Target, the acyl carrier protein AcpXL from Alphaproteobacteria: MTNTFDKVADIIAETSEIERDTITPESHTIDDLGIDSLDFLDIVFAIDKEFGIKIPLEKWTQEVNDGKATTEEYFVMKNLCAKIDELVAAKAR

Starting design, a 64-residue minibinder: PKIELTYEELYELIRYFLRMYEEKGMSEEEIFQEVKDLGLTPENEKEVNTILNFFINQYKKKHQ

Structure prediction before any mutation:
Amino acid sequence: MTNTFDKVADIIAETSEIERDTITPESHTIDDLGIDSLDFLDIVFAIDKEFGIKIPLEKWTQEVNDGKATTEEYFVMKNLCAKIDELVAAKAR
Amino acid sequence: PKIELTYEELYELIRYFLRMYEEKGMSEEEIFQEVKDLGLTPENEKEVNTILNFFINQYKKKHQ
């Protein structure tokens, strides 16, 4: 049985050059892991398919662009996984 | 009539322009003008521009 963190970390490792064992709950997917933007978009798409959700990337990026949120709020692994769990729960309703 | 993109098409378009910016040296001004010229719905155009702006800004921060 795999949890959200394991599924997302597997997707990242499968889609990019990042080694699976370097990914921790504290890893910043953009700043720490160094995932390039092209791979990052592929990762988002793969997450959407894996979990049956639609990550609201426009909303997240708009909030960061406007200074209303930090990149850490959305793109650190533990926070990203928590947001995914929320989206999955919301879709199930 | 404006062009409405599927979710997958929208992400492929964003990916395309990021490649043009990062690998081919296309300017921000040219990219946003080309997006404007595509004839997308206002909603799709806003989404593409918002996400592109975010990743272009991240790229600039990494390469300063």
């Amino acid at each position: 049985m795999t949890n959200t963190f394991d599924k997302v970390a597997d997707i990242i490792a499968e889609t990019s050059e990042i080694e699976r064992d370097t990914i921790t709950p504290e890893s910043h997917t953009i700043d720490d892991l160094g995932i390039d933007s092209l791979d990052f978009l592929d990762i988002v798409f793969a997450i959407d398919k894996e979990f049956g959700i639609k990550i609201p990337l426009e909303k997240w990026t708009q909030e960061v662009n406007d200074g209303k949120a930090t990149t850490e709020e959305y793109f650190v692994m533990k926070n990203l996984c928590a947001k995914i769990d929320e989206l999955v729960a919301a879709k199930a309703r | 009539p404006k062009i409405e993109l599927t979710y997958e098409e929208l992400y492929e378009l964003i990916r395309y322009f990021l490649r043009m910016y990062e690998e081919k040296g296309m300017s921000e001004e040219e990219i946003f003008q080309e997006v404007k010229d595509l004839g997308l719905t206002p909603e799709n155009e806003k989404e593409v521009n918002t996400i592109l702006n975010f990743f272009i800004n991240q790229y600039k921060k990494k390469h300063q």

The site is a mostly helical surface where hydrophobic side chains lie among acidic ones. Binder helix 1 runs along target Leu38, Leu41, Val44 and Phe45, with polar contacts to target Ser37, Asp42 and Asp48. Binder helix 3 follows the target from Leu57 to Asn65 and also reaches its Ile30, Phe40, Thr71 and Phe75. Every structure and outcome here is a computed view of the interface, and none comes from a lab measurement. Each mutant is compared with the working design, the best sequence up to that point.

The first mutant carries Asn53 to Leu in binder helix 3 and is predicted to outperform the starting design. Asn53 only grazes target Asn65, whereas leucine packs against it. A nonpolar side chain can rest against the flank of a polar one, and the closer fit may account for the gain. Leu53 enters the working design.

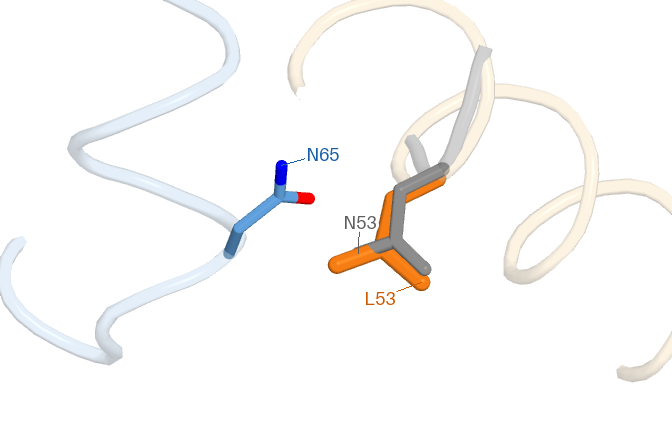
Binder Asn53 (gray) to Leu (orange), with target Asn65 in blue. In every panel, a dashed line is a polar contact in that particular model; only those that persist from model to model count as bonds in the text.

Next to the working design, the Leu18 to Met mutant in helix 1 is expected to bind about equally well. Leucine sits at the fringe of target Ser37, Leu38 and Leu41, and the longer, more flexible methionine settles against Ser37. Covering a small polar residue probably buries little hydrophobic surface. Leu18 stays.

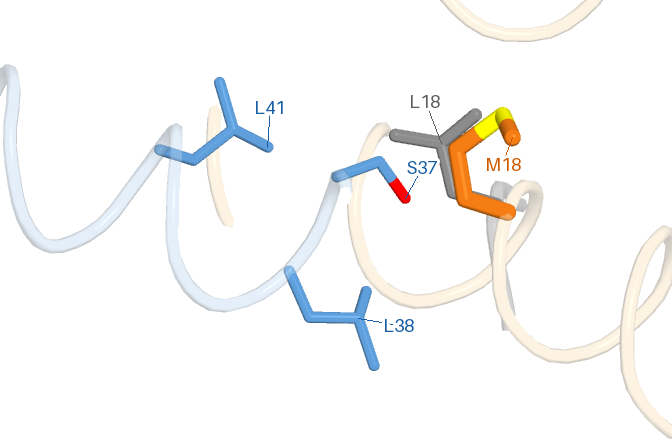
Binder Leu18 to Met, with target Ser37, Leu38 and Leu41.

Leu53 to Tyr in helix 3 is predicted to be neutral for binding. The ring lies against target Asn65 as leucine does, and its hydroxyl finds no steady partner. Leucine seems already large enough to make this contact, and it is retained.

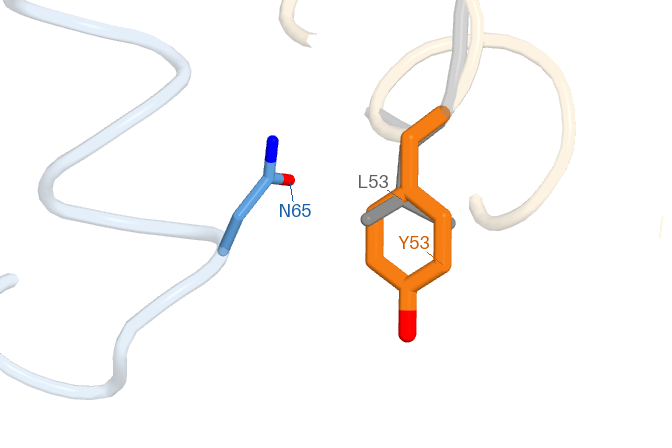
Binder Leu53 to Tyr, beside target Asn65.

With Arg15 to Met in helix 1, the computed affinity stays about where it was. Methionine keeps arginine's packing against target Leu38 and Leu41 but gives up the salt bridge to target Asp42. A more hydrophobic chain beside the leucines may make up for the lost charge pair. The substitution is not adopted.

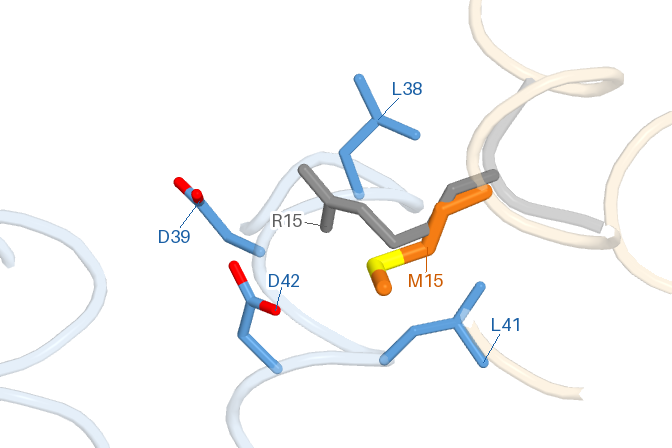
Binder Arg15 to Met, with target Leu38, Asp39, Leu41 and Asp42.

Lys46 to Arg in helix 3 seems binding-neutral in the prediction. Both residues form a salt bridge with target Glu58, while only lysine also hydrogen bonds to target Gln62. Either positive side chain appears to serve, and Lys46 remains.

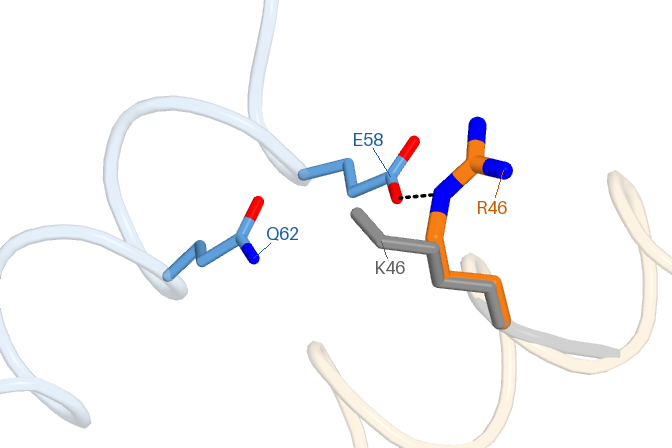
Binder Lys46 to Arg, with target Glu58 and Gln62.

The binder carrying Arg15 to Lys outperforms the working design in modelled binding. Lysine preserves the contacts with target Leu38 and Leu41 and the salt bridge to target Asp42, and it now packs against Asp42 as well. Its small amino group may fit here more closely than arginine's broad guanidinium, while offering a charge that methionine lacks. Lys15 is carried forward.

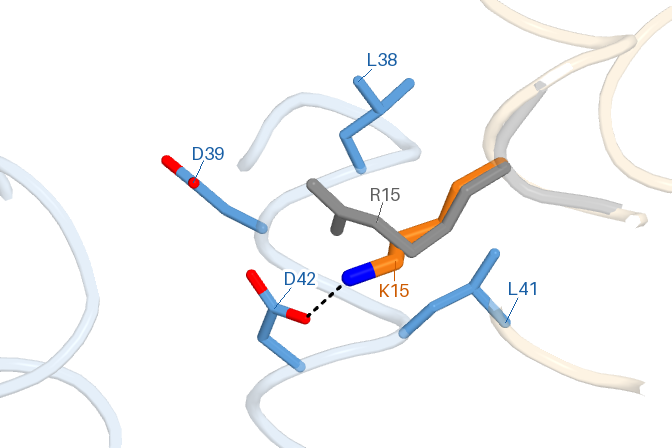
Binder Arg15 to Lys, with target Leu38, Asp39, Leu41 and Asp42.

Compared with the working design, the Gln58 to Tyr mutant in helix 3 is predicted to bind worse. Glutamine only brushes target Ile30, Asp31 and Thr71. Tyrosine packs against Ile30 and hydrogen bonds to its backbone, which looks favorable, so the contacts do not explain the loss. The binder keeps Gln58.

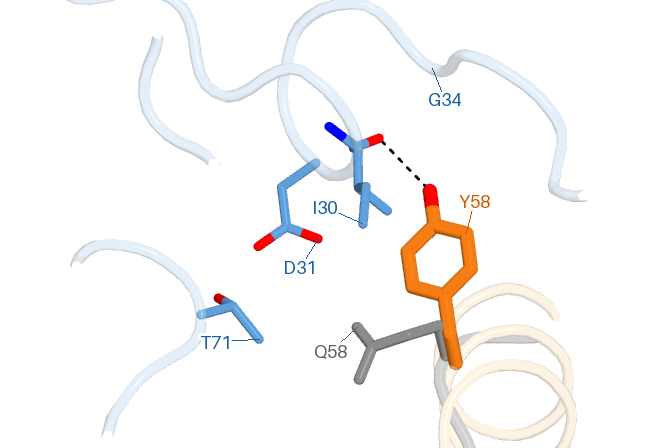
Binder Gln58 to Tyr, with target Ile30, Asp31, Gly34 and Thr71.

Tyr7 to Trp together with Lys15 to Ala, both in helix 1, is predicted to be detrimental to binding. Tryptophan still lies against target Phe45, Asp48 and Lys54 but lacks tyrosine's hydrogen bond to Asp48. Alanine loses the salt bridge to target Asp42 and hardly reaches target Leu38 and Leu41. Elsewhere, binder Tyr11 leaves target Leu41, and binder Lys62 gains a hydrogen bond to the backbone of target Ile35. Truncating Lys15 is a plausible cause, though neither substitution is tested alone. Both are dropped.

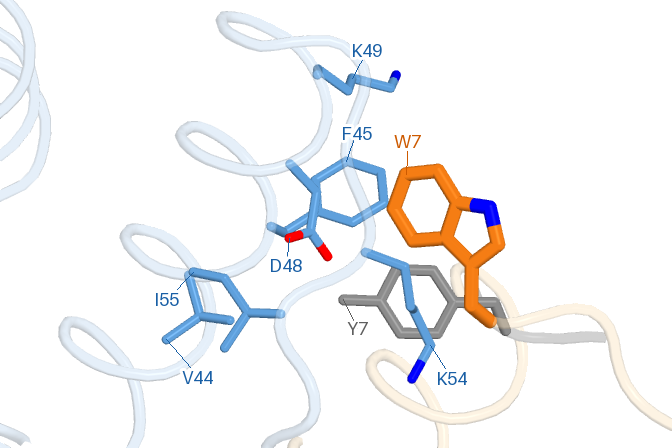
Binder Tyr7 to Trp, with target residues including Phe45, Asp48 and Lys54.

With Phe54 to Trp in helix 3, the predicted affinity falls sharply. Phenylalanine sits among target Ile30, Thr61, Val64, Thr71 and Phe75. Tryptophan keeps most of these neighbors, trading Thr71 for target Phe40. The contacts change little for so large a loss, which suggests that this largely nonpolar pocket is sensitive to ring shape and suits the bulkier indole poorly. Phe54 stays.

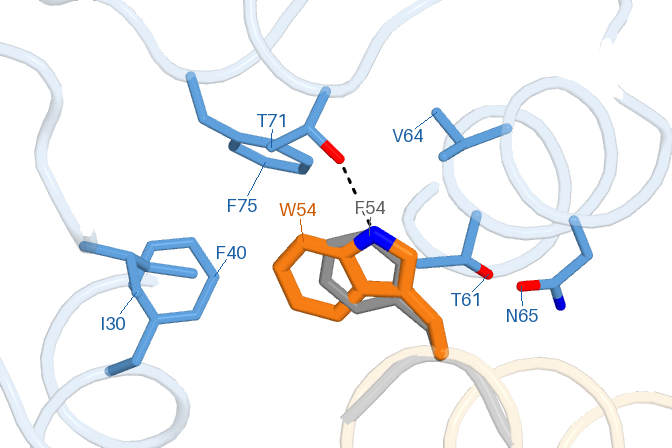
Binder Phe54 to Trp, with target residues including Ile30, Phe40, Thr61, Val64, Thr71 and Phe75.

Tyr7 to Gln in helix 1 seems to help binding, as modelled. Tyrosine's packing against target Phe45, Asp48 and Lys54 and its hydrogen bond to Asp48 give way to a hydrogen bond from glutamine to Lys54. Binder Tyr11 now rests against target Phe45, so removing one ring may let its neighbor a helical turn away sit better. Gln7 joins the working design.

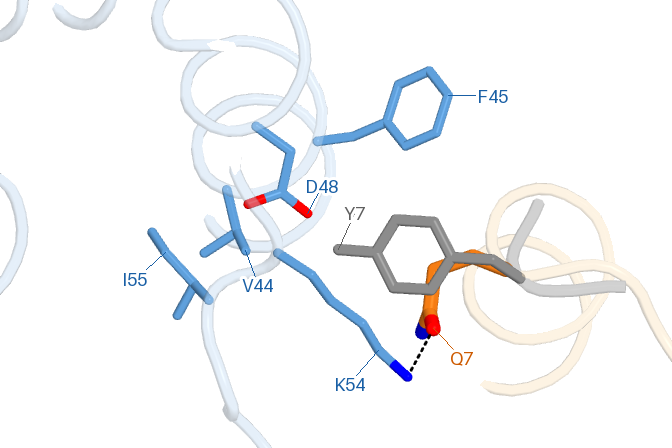
Binder Tyr7 to Gln, with target Val44, Phe45, Asp48, Lys54 and Ile55.

A mutant carrying Tyr11 to Ile in helix 1 and Phe54 to Thr in helix 3 is predicted to underperform the working design by a wide margin. Tyr11 spans target Leu41, Val44, Phe45 and Leu57, whereas isoleucine scarcely reaches Leu41. Of the pocket around binder position 54, threonine packs only against target Thr61, adding hydrogen bonds to that residue's backbone and to target Asn65. Hydrogen bonds also appear from binder Gln58 to target Asp31 and from binder Lys62 to the backbone of target Ile30. These polar gains apparently cannot replace the lost aromatic packing, although the cost cannot be divided between the substitutions. Neither is kept.

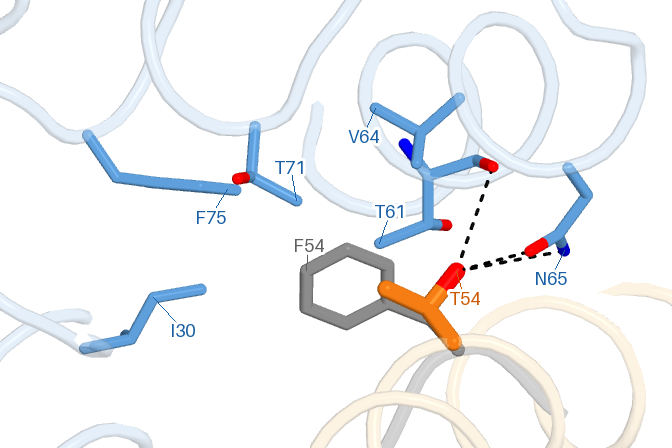
Binder Phe54 to Thr, with target Ile30, Thr61, Val64, Asn65, Thr71 and Phe75.

Set beside the working design, the Ile56 to Phe mutant is expected to bind about as well. This helix 3 position makes no lasting contact with the target with either side chain, so the added ring presumably has nothing to engage. Ile56 remains.

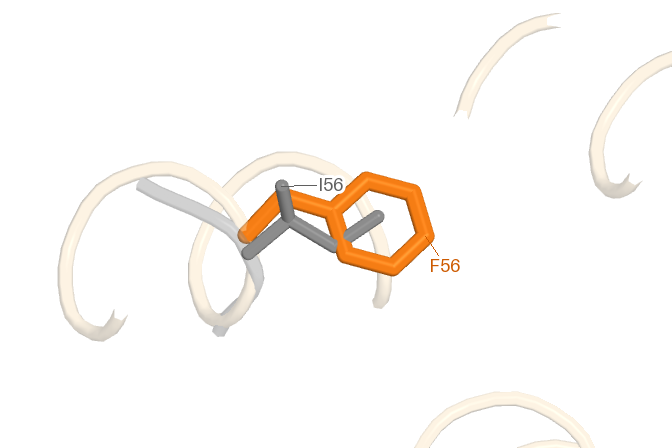
Binder Ile56 to Phe, with no target residue close enough to draw.

Ile31 to Val in helix 2, combined with Thr50 to Gly in helix 3, is predicted to be strongly detrimental. Binder position 31 has no steady target contact before or after. Glycine keeps the backbone hydrogen bond to target Asn65 but loses threonine's packing against target Glu58, Thr61 and Gln62, and the salt bridge from binder Lys46 to Glu58 also goes. Binder Gln7 gains packing against target Lys54, and binder Glu22 is no longer near the like charge of target Asp36. Glycine probably leaves a gap and weakens the helix, but an effect of Val31 on the fold cannot be excluded. The pair is discarded.

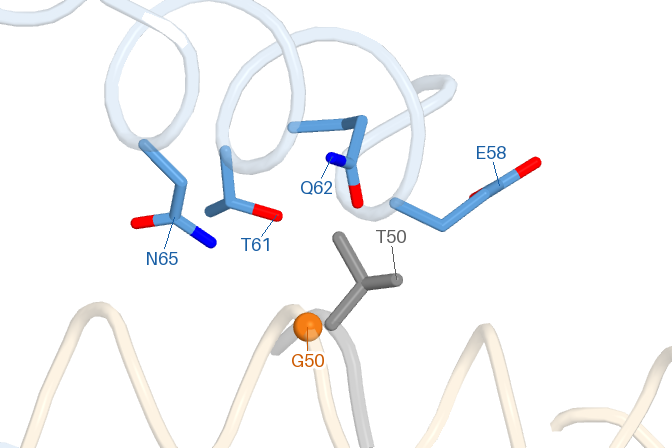
Binder Thr50 to Gly, with target Glu58, Thr61, Gln62 and Asn65.

With Phe54 to Ile, the computed affinity drops steeply. Isoleucine holds on to target Thr61 and Val64 but no longer reaches target Ile30, Thr71 or Phe75. Binder Leu18 gains contact with target Leu38, and binder Glu22 parts from target Asp36, without making up the loss. Hydrophobicity alone appears insufficient, as a short branched chain cannot span the pocket the way a phenyl ring does. Phe54 is retained.

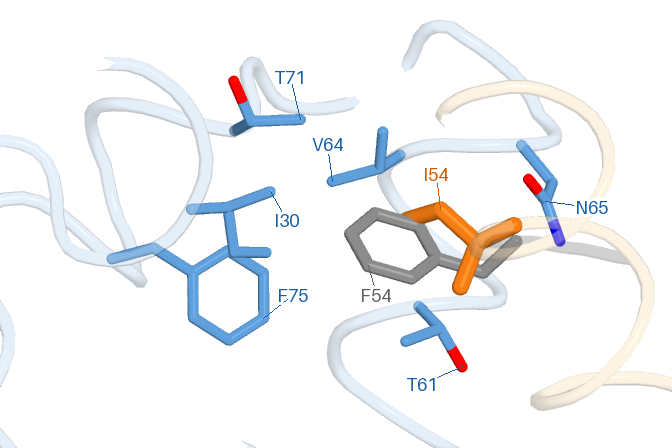
Binder Phe54 to Ile, with target Ile30, Thr61, Val64, Asn65, Thr71 and Phe75.

Pro1 to Gly with Lys2 to Pro, in the binder's N-terminal loop, seems to help predicted binding. Neither position has a steady target contact in either version, and the only new contact is binder Gln7 packing against target Lys54. The contacts do not clearly explain the gain, and neither substitution can be credited alone. Both are carried forward.

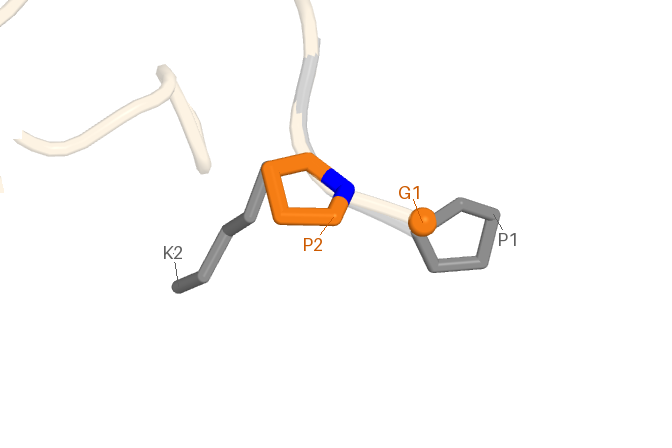
Binder Pro1 to Gly and Lys2 to Pro, with no target residue close enough to draw.

The binder carrying Gln7 to Thr and Arg19 to Lys, both in helix 1, roughly matches the working design in modelled binding. Threonine keeps the contact with target Lys54 and adds target Phe45, while lysine only skims target Leu38, where arginine packs. A small gain and a small loss may cancel, or both may be unimportant. The working design is unchanged.

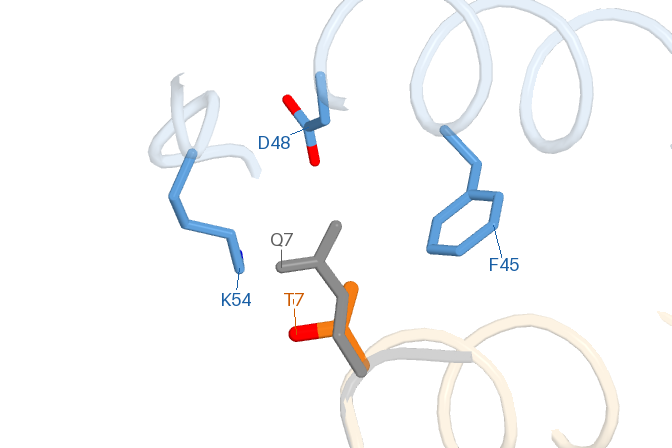
Binder Gln7 to Thr, with target Phe45, Asp48 and Lys54.

Next to the working design, the Phe17 to Tyr mutant in helix 1 is predicted to bind about equally well. Neither ring steadily touches the target. Binder Gln7 loses its packing against target Lys54 at no evident cost, which suggests that this contact matters little. Phe17 stays.

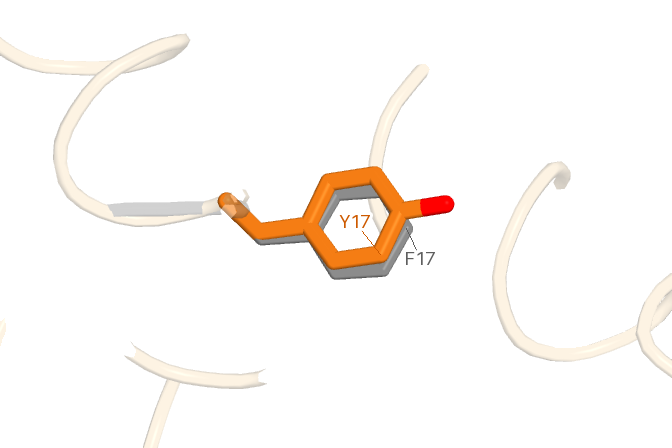
Binder Phe17 to Tyr, with no target residue close enough to draw.

Arg19 to Leu in helix 1 is expected to be neutral for binding. The shorter leucine makes only glancing contact with target Leu38, against which arginine rests. Binder Thr50 gains a hydrogen bond to target Gln62, and binder Gln7 slips off target Lys54. Position 19 looks like a tolerant edge of the interface, and Arg19 is left in place.

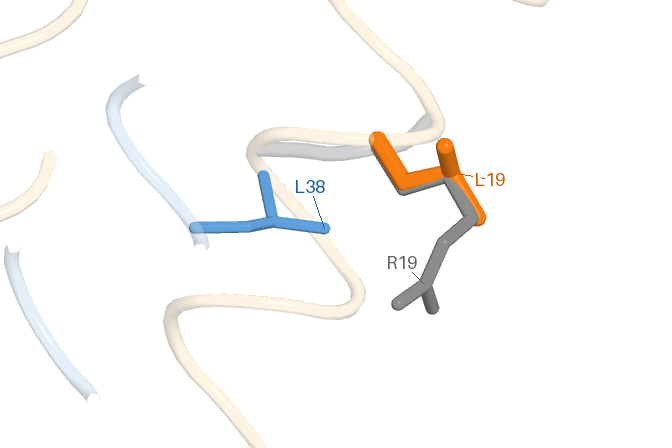
Binder Arg19 to Leu, beside target Leu38.

With Gln7 to Arg, the predicted affinity holds about level. Arginine still packs against target Lys54 and adds a salt bridge to target Asp48 and a hydrogen bond to the backbone of target Ile55, while binder Tyr11 loses contact with target Leu57. That loss, or the cost of ordering and desolvating a long charged chain, may offset the new polar contacts. Gln7 remains.

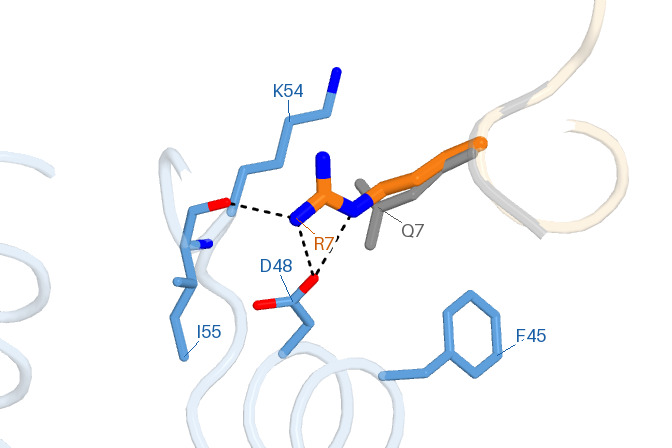
Binder Gln7 to Arg, with target Phe45, Asp48, Lys54 and Ile55.

The best design of the series carries Pro1 to Gly, Lys2 to Pro, Tyr7 to Gln, Arg15 to Lys and Asn53 to Leu. It is predicted to bind far better than the starting design, and its interface is modelled with confidence.

Final design: GPIELTQEELYELIKYFLRMYEEKGMSEEEIFQEVKDLGLTPENEKEVNTILLFFINQYKKKHQ

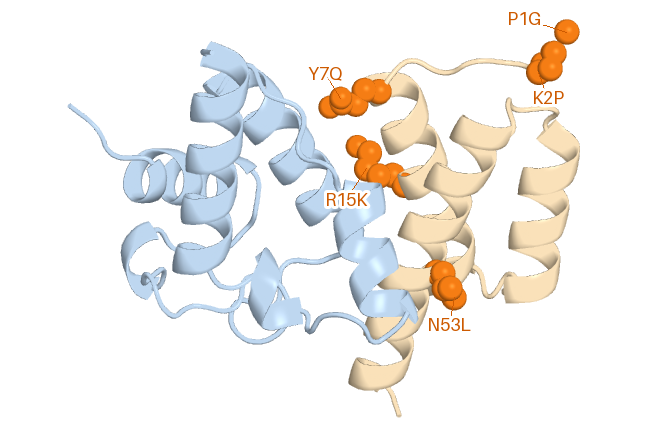
The final complex, with the target pale blue, the binder pale orange and the side chains that differ from the start as orange spheres.

Against AcpXL, the predictions favor a binder with closely fitted hydrophobic packing and positive charges beside the target's acidic residues. The clearest preference is for phenylalanine at binder position 54, in the pocket formed by target Ile30, Thr61, Val64, Thr71 and Phe75, where both tryptophan and isoleucine fare far worse. Binder Tyr11, over target Val44, Phe45 and Leu57, and binder Thr50, against target Glu58, Thr61 and Gln62, also look worth keeping, although that evidence comes from paired substitutions. Binder Ile14, Ile51 and Phe55 complete the hydrophobic face around target Phe40, Leu41 and Leu57, but are never varied.

Around this core, the predictions favor lysine at binder position 15, lying along target Leu38 and Leu41 and pairing with Asp42. Position 46 takes either lysine or arginine opposite target Glu58, and position 53 does better with leucine or tyrosine against target Asn65 than with asparagine. At position 7, a flexible polar chain such as glutamine or arginine is preferred to tyrosine. Binder positions 17, 18, 19 and 56 tolerate the substitutions tried, and Gly1 with Pro2 is favored for reasons the contacts leave open.

The predictions argue against resizing the ring at position 54, placing tyrosine at position 58, or using combinations that cut back the side chains at 11, 15 or 50. Added hydrogen bonds at the rim should not be expected to repay lost packing in the core.